The starting design was an antibody Fv modelled against a cupin type-2 domain-containing protein from Pseudomonadota.

Target sequence: MPVYKADEMVPTPDSARPHIMMKQYGGELIKAGIVTYAQGDAPPPHVHPTDEQWIYLLEGRLATILGDELDIIGPGDMVYIPRGVPHGIRLLGDECRFFTCKSPAGSGALSEDYTPIPNLDEMIQKLDEAADGT

Starting design: VH: QVQLVQSGAEVKKPGASVKVSCKASGYTFTSYAMHWVRQAPGQGLEWMGYINVGSGKTKYNEKFKGKATMTSDTSASTAYMELSSLRSDDTAVYYCARYERTFLSFAYWGQGTTVTVSS VL: DIVMTQSPSTLSASVGDRVTITCKASQSIRKFLAWYQQKPGKAPKLLISDASKLQSGVPSRFSGSGSGTEFTLTISSLQPDDFATYFCQQEYKGPSTFGQGTKLEIK

Predicted starting complex, target first:
């Protein structure tokens, strides 16, 4: 049952977006990780049919959209993403870092349980407009 | 050492136009939007708008639509703001400014360009 | 647009005084409030981000607090270098807006 020390955790780049680095670990019921999100394309908005997810922002700024509700979050803010809720994130500024966890654990990979959504372009546009001034 | 260096003071007559420059150094120019802020004599600060120098997109405070035009030259790491159809109430100091990397607050400012409009 | 209202407009104080400047937003801006200092003929200088986060190189006698609609900037022991005009600014929603300024003058 390890303690994951900050300077010993191994970051893994997201295969599609290598500017997103993940220190990710699978547990029995929950998978979790620390994500560093640097300048580059945002993950596409999507839905998790089976996962629920929490995000806790450690550093930086993030635009969030849940359904059609856009907001800006900063350090100390927490986001809950229920199953089946369309959502997206977009970096504001040059880098952010957050803790995230999902349940169930699945394979242990944070980048799974993704399903396409019908209003993807509209959500992308709202997120990008929030980032244009940064 | 981020630096924003603006063009010198301008004296103009009503009806003229002026183009203020802001040369950036010490960072990747295309990674941050450039904002413009004005300050009329003895007055507070007003946000005018920005240009996203990476994409070319602009956003203007409604008060300055049709008055200000923001452009950039990425090869020169320079942002520009042009003011058209100058009036005496356009007399102000005009600043370029950039956000701090983390908190979206203006950490970096040009030294300001005084534009004086007088007959 | 979110209106930022500062008080007082002018404040006279002596070296060593504790001073407080307030800033009110017309609607919640959560913690997304910055404070700036401006001396005559100079560009504004960022002091505080996110209502309370002191910028690197800013003396610890400066502090900020508040959230939602009411914010304060406090200088705990005024120094000669602190006589200036102070502005608050919101970056939460709509066009970025500044307070009208508070001029801090030597008594």
């Amino acid at each position: 049952m390890p303690v994951y020390k900050a300077d010993e955790m191994v970051p893994t780049p997201d295969s599609a977006r290598p500017h997103i680095m993940m220190k990710q670990y699978g547990g029995e019921l929950i998978k979790a990780g620390i994500v560093t999100y640097a300048q580059g394309d945002a993950p596409p908005p999507h839905v998790h049919p089976t996962d629920e997810q929490w995000i806790y922002l450690l550093e930086g700024r993030l635009a969030t959209i849940l359904g059609d509700e856009l907001d800006i979050i900063g350090p100390g803010d927490m986001v809950y993403i229920p199953r089946g809720v369309p959502h997206g994130i977009r970096l504001l500024g040059d880098e952010c870092r957050f803790f995230t966890c999902k349940s169930p654990a699945g394979s242990g990979a944070l980048s799974e349980d993704y399903t396409p959504i019908p209003n993807l372009d509209e959500m992308i546009q709202k997120l990008d407009e929030a980032a244009d001034g940064t | 050492q981020v630096q924003l260096v603006q063009s010198g003071a301008e004296v103009k007559k009503p009806g003229a136009s002026v183009k203020v420059s802001c040369k950036a150094s010490g960072y990747t120019f295309t990674s941050y939007a450039m904002h413009w802020v004005r300050q009329a004599p003895g007055q507070g600060l007003e946000w005018m708008g920005y240009i996203n120098v990476g994409s070319g997109k602009t956003k203007y405070n409604e008060k300055f639509k049709g008055k200000a035009t923001m452009t950039s030259d990425t090869s020169a790491s320079t942002a520009y703001m042009e003011l058209s159809s100058l009036r005496s109430d356009d007399t102000a100091v005009y600043y370029c400014a950039r956000y701090e990397r983390t908190f979206l607050s203006f950490a970096y400012w040009g030294q300001g360009t005084t534009v004086t409009v007088s007959s | 647009d979110i209106v930022m209202t500062q008080s007082p407009s002018t404040l006279s104080a002596s070296v060593g005084d504790r001073v407080t400047i307030t800033c009110k937003a017309s609607q919640s801006i959560r913690k997304f409030l910055a404070w700036y200092q401006q001396k005559p003929g100079k560009a504004p200088k960022l002091l505080i981000s996110d209502a309370s986060k002191l910028q690197s190189g800013v003396p610890s006698r400066f502090s900020g607090s508040g959230s939602g609609t009411e914010f304060t900037l406090t200088i705990s022991s005024l120094q000669p270098d602190d006589f200036a005009t102070y502005f608050c600014q919101q970056e939460y929603k709509g066009p970025s807006t500044f307070g009208q300024g508070t001029k801090l003058e030597i008594k």

All structures and binding effects described here were computed rather than measured, and however plausible, they remain predictions. Numbering is sequential along each chain; binder residues are marked VH or VL, and unmarked residues belong to the target.

VH A33, VH H35, VH Y50, VH N52 and VH Y99 gathered around the target's C-terminal tail, D132 to T134. VH Y32 and VH R101 engaged D94, while VH L104 lay against R61, L92 and T134. R61 also met VH F103 and VL F32 and formed a salt bridge with VL D50. Nearby, VL R30 paired with D77, and VL K31 hydrogen-bonded to the P75 backbone.

## Candidate 1: VL F32L

VL F32L reduced predicted binding. The phenylalanine had rested against R61 and I72, but the leucine variant could not be placed reliably, so its contacts offer no explanation. The starting design remained the incumbent.

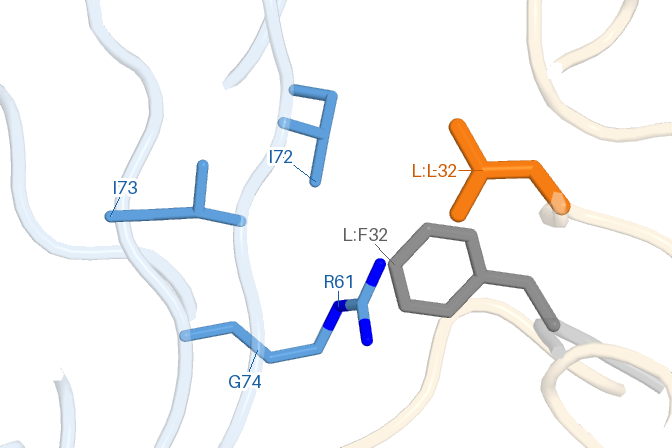
VL F32L beside R61, I72 and G74, with the old side chain gray, the new one orange and target residues blue. In every panel, a dashed line is a polar contact in that particular model; the text counts only contacts that most of the models share.

## Candidate 2: VH A33K and VL K31Y

Together, VH A33K and VL K31Y gave a far better predicted binder, which became the incumbent. VH A33 had contacted G133 and T134; in a shifted pose, the lysine hydrogen-bonded to the G93 backbone and, through its own backbone, to D94. VL Y31 kept the bond to P75, added one to the G74 backbone and lay against both residues.

Elsewhere, VH N52 reached Q39 and VH K59 formed a salt bridge with D132, while VH H35 left G133 and VH Y50 left D132. The gain may reflect this broad rearrangement and cannot be assigned to either replacement alone.

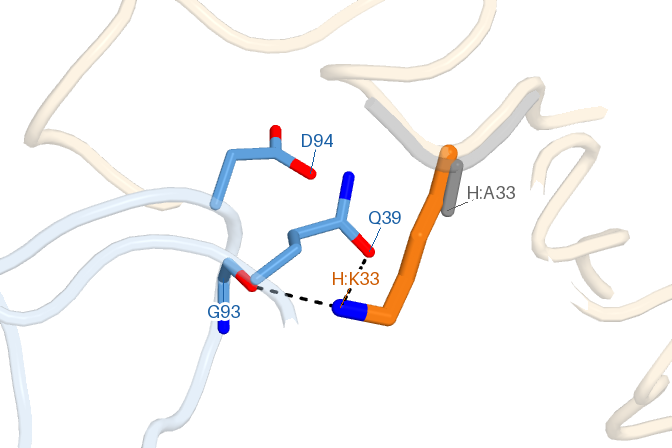
VH A33K near Q39, G93 and D94, with the old binder laid onto the new pose.

## Candidate 3: VH S31N

Predicted binding was unchanged by VH S31N, and the incumbent stayed. Both residues hydrogen-bonded to Q39 through their backbone, an interaction that needs no particular side chain.

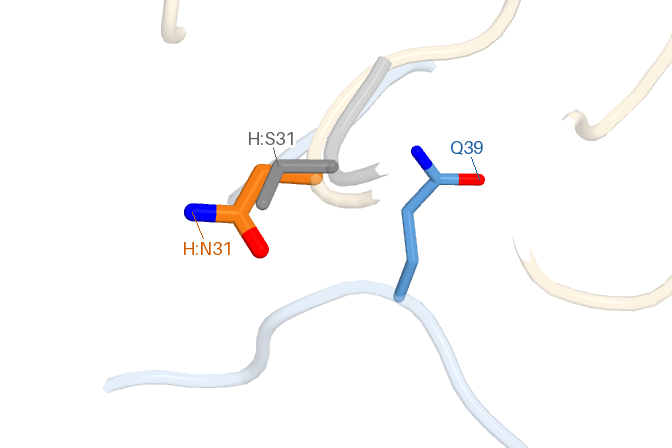
VH S31N beside Q39.

## Candidate 4: VH Y32S and VH Y99L

With VH Y32S and VH Y99L, predicted affinity was much lower, and neither was kept. The serine exchanged ring packing against D94 for a hydrogen bond. The leucine still met G93 but lacked the tyrosine's bond to the T134 backbone. VH S31 also lost Q39, and VH K33 and VH L104 lost contacts with G93. Removing both rings probably loosened this region, though their separate effects were unresolved.

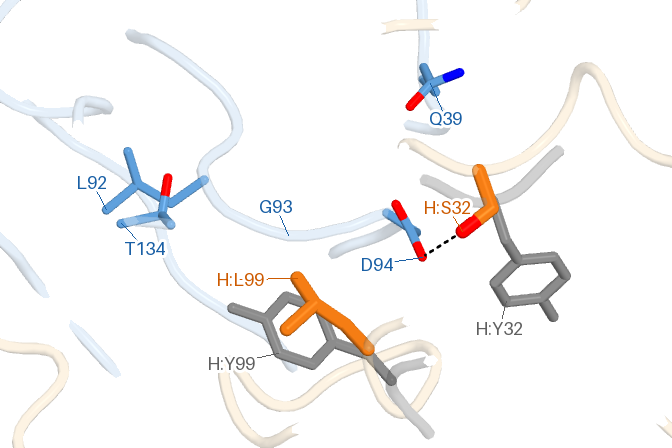
VH Y32S and VH Y99L with Q39, G93, D94 and T134.

## Candidate 5: VH L104W

VH L104W made a far poorer predicted binder and was discarded. Tryptophan retained the leucine's contacts with R61, L92 and G93 and added a hydrogen bond to the L92 backbone, but lost T134. Although VL Y31 gained a bond to D77, the salt bridges from VH R101 to E59 and VL E91 to R61 disappeared, as did the bond from VH K33 to G93. The bulky indole may have displaced its neighbours.

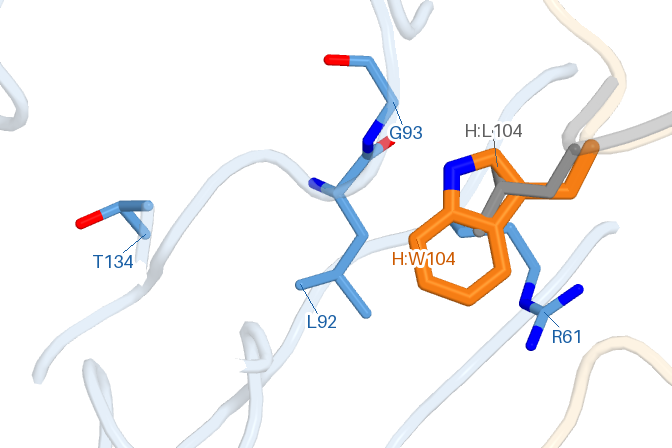
VH L104W among R61, L92, G93 and T134.

## Candidate 6: VH S31T

VH S31T left predicted affinity about the same and was not adopted. The backbone bond to Q39 persisted despite the branched side chain.

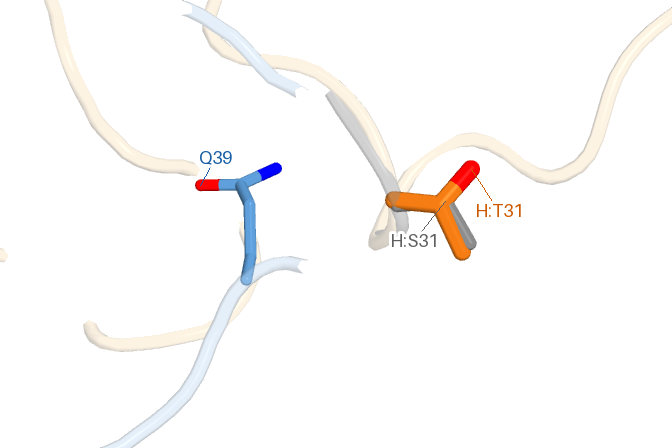
VH S31T beside Q39.

## Candidate 7: VL Y31W

After VL Y31W, predicted binding was essentially unchanged. Tyrosine had packed and hydrogen-bonded at G74 and P75, whereas tryptophan only grazed them and D77. Those tyrosine contacts therefore seemed dispensable, although the incumbent was retained.

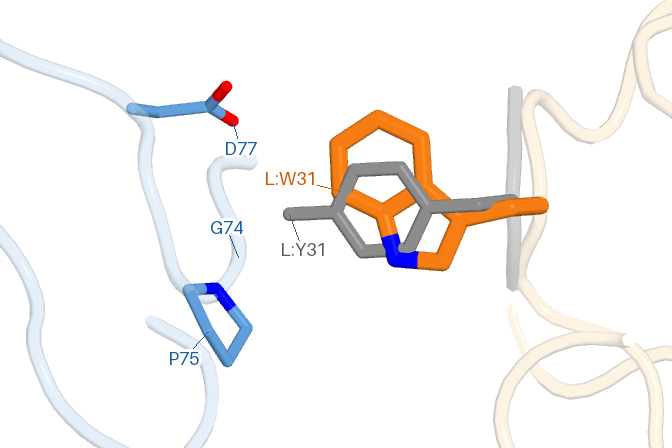
VL Y31W near G74, P75 and D77.

## Candidate 8: VH S31Q

VH S31Q produced a comparable predicted binder, so serine stayed. Glutamine merely brushed Q39 and D94, suggesting that even the backbone bond to Q39 contributed little.

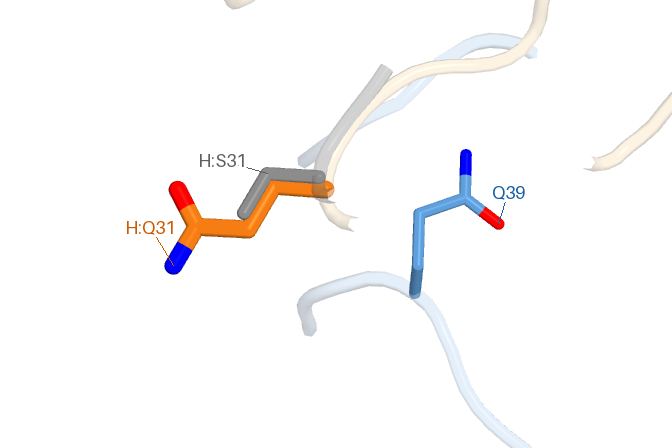
VH S31Q beside Q39.

## Candidate 9: VH F103G

VH F103G improved predicted binding and was carried forward in the new incumbent. The phenylalanine, which met R61 in the starting pose, no longer had a stable partner on the target, and glycine only skimmed G60, R61, G93 and E95.

VH K33 gained packing against T134, and VH Y50 against G133. Meanwhile, VH T102 lost its backbone bond to G60, and packing lapsed between VH L104 and G93 and between VL Y31 and P75. Shedding an idle ring or making the loop more flexible may have helped the Fv settle against the tail, but these mixed changes do not establish a cause.

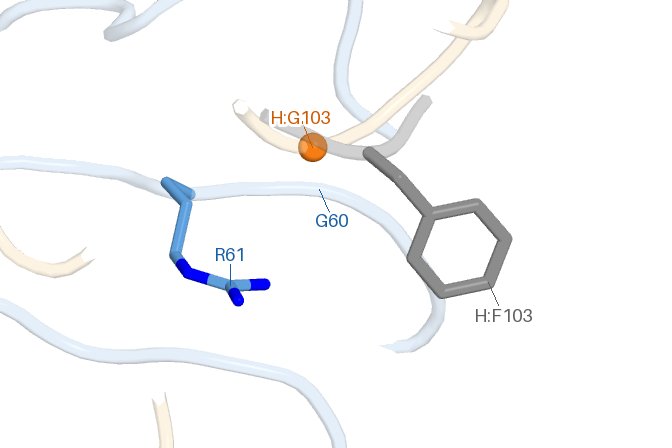
VH F103G near G60 and R61.

## Candidate 10: VL F32T

Predicted affinity held level with VL F32T, which was not retained. Threonine gave up G74 but still lay against R61, so an aromatic ring appeared unnecessary here. Leucine had been tried before the pose shifted, making the two results hard to compare.

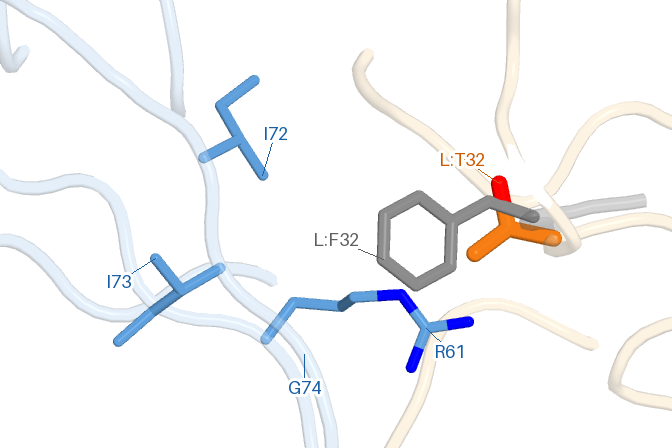
VL F32T with R61, I72 and G74.

## Candidate 11: VH Y99F and VL G94D

Combining VH Y99F with VL G94D lowered predicted affinity, and the incumbent stood. Without the hydroxyl, VH F99 kept G93 but lost T134. VL D94 pressed against G133, where glycine had only lightly touched the tail. VH R101 gained a backbone bond to E95, but VH K33 lost its D94 salt bridge and T134 packing, and VH W47 left G133. Either the missing hydroxyl or a new negative charge near the acidic tail could have been responsible.

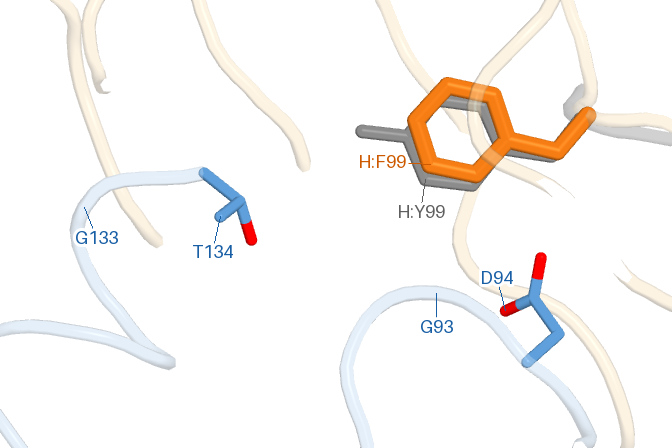
VH Y99F with G93, D94, G133 and T134.

## Candidate 12: VH K59H and VH Y99K

The pair VH K59H and VH Y99K sharply reduced predicted binding and was dropped. Histidine stayed against D132, with a hydrogen bond in place of the salt bridge. VH K99 held T134 and bonded to its backbone but lost G93. VH K33 again lost its salt bridge and T134 packing, and VH Y50 no longer rested on G133. New backbone bonds from VH R101 to E95 and VH T102 to G60 evidently did not compensate.

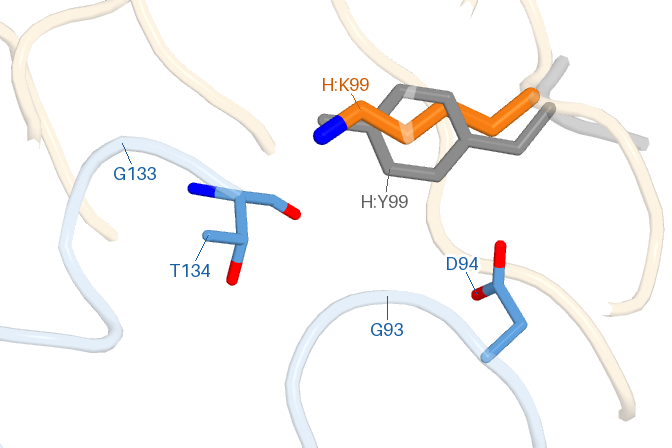
VH Y99K with G93, D94, G133 and T134.

## Candidate 13: VL F32Y

VL F32Y made no appreciable difference to predicted binding, and phenylalanine was kept. Tyrosine preserved the packing against R61 and G74 and added a hydrogen bond to the G74 backbone, which perhaps only repaid the cost of taking its hydroxyl out of water.

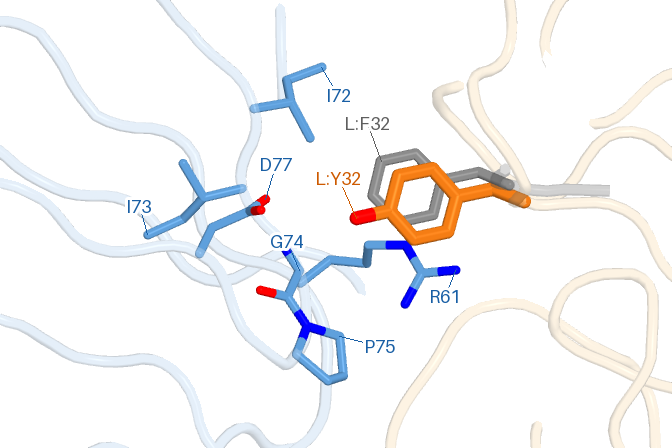
VL F32Y near R61, I72, G74 and P75.

## Candidate 14: VL S96H

With VL S96H, predicted affinity was similar, and the incumbent remained. Serine had been in marginal contact with G133, and histidine was equally peripheral to G133 and T134. New contacts from VH T102 to E59 and VL Y31 to G74 brought no evident benefit.

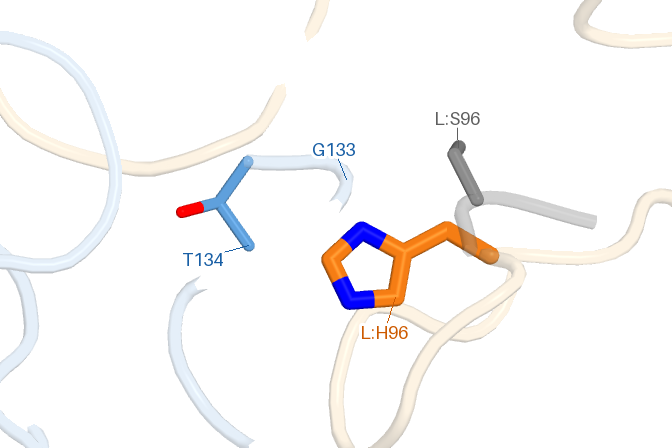
VL S96H near G133 and T134.

## Candidate 15: VH Y99K

On its own, VH Y99K yielded a much poorer predicted binder and was rejected. Lysine bonded to the T134 backbone but lost the tyrosine's packing against G93 and T134. The salt bridge from VH K33 to D94 also broke, despite gains elsewhere at E95, G60 and I72. This replacement thus sufficed for a large loss without VH K59H. No substitute for VH Y99 contacted both G93 and T134, suggesting that spanning them mattered.

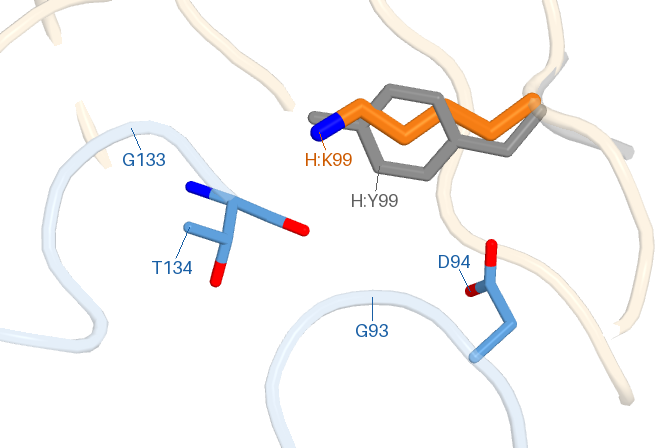
VH Y99K alone, with G93, D94, G133 and T134.

## The final design and the target's preferences

Candidate 9 ranked best overall. It carried VH A33K, VH F103G and VL K31Y, and its predicted affinity was far higher than that of the starting design, with a confidently modelled interface.

Final design: VH: QVQLVQSGAEVKKPGASVKVSCKASGYTFTSYKMHWVRQAPGQGLEWMGYINVGSGKTKYNEKFKGKATMTSDTSASTAYMELSSLRSDDTAVYYCARYERTGLSFAYWGQGTTVTVSS VL: DIVMTQSPSTLSASVGDRVTITCKASQSIRYFLAWYQQKPGKAPKLLISDASKLQSGVPSRFSGSGSGTEFTLTISSLQPDDFATYFCQQEYKGPSTFGQGTKLEIK

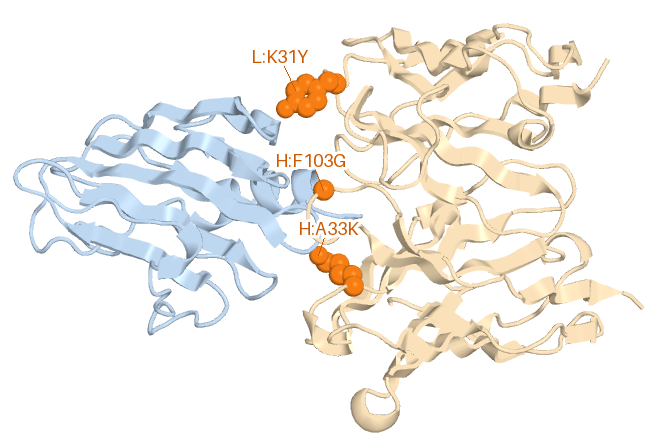
The final complex, with the target pale blue, the binder pale orange and side chains that differ from the start as orange spheres.

The predictions favored a binder that links the target's L92 to D94 loop with its C-terminal tail. Tyrosine at VH 99 and leucine at VH 104 had the clearest support. Lysine at VH 33 also spanned these regions, although it was never tested alone. Complementary charges surrounded this core: VH K33 with D94, VH K59 with D132, VH R101 with E59 and E95, VL R30 with D77, and VL D50 and VL E91 with R61.

Glycine was preferred to phenylalanine at VH 103. VH 31, VL 31 and VL 96 tolerated the single replacements tried, and VL 32 accepted threonine or tyrosine, though leucine fared worse in the starting design. The predictions argued against tryptophan at VH 104 and lysine at VH 99. With less certainty, because the replacements came in pairs, they also disfavored other substitutes for VH Y99, shrinking VH Y32, removing the charge of VH K59 and placing an acid at VL 94.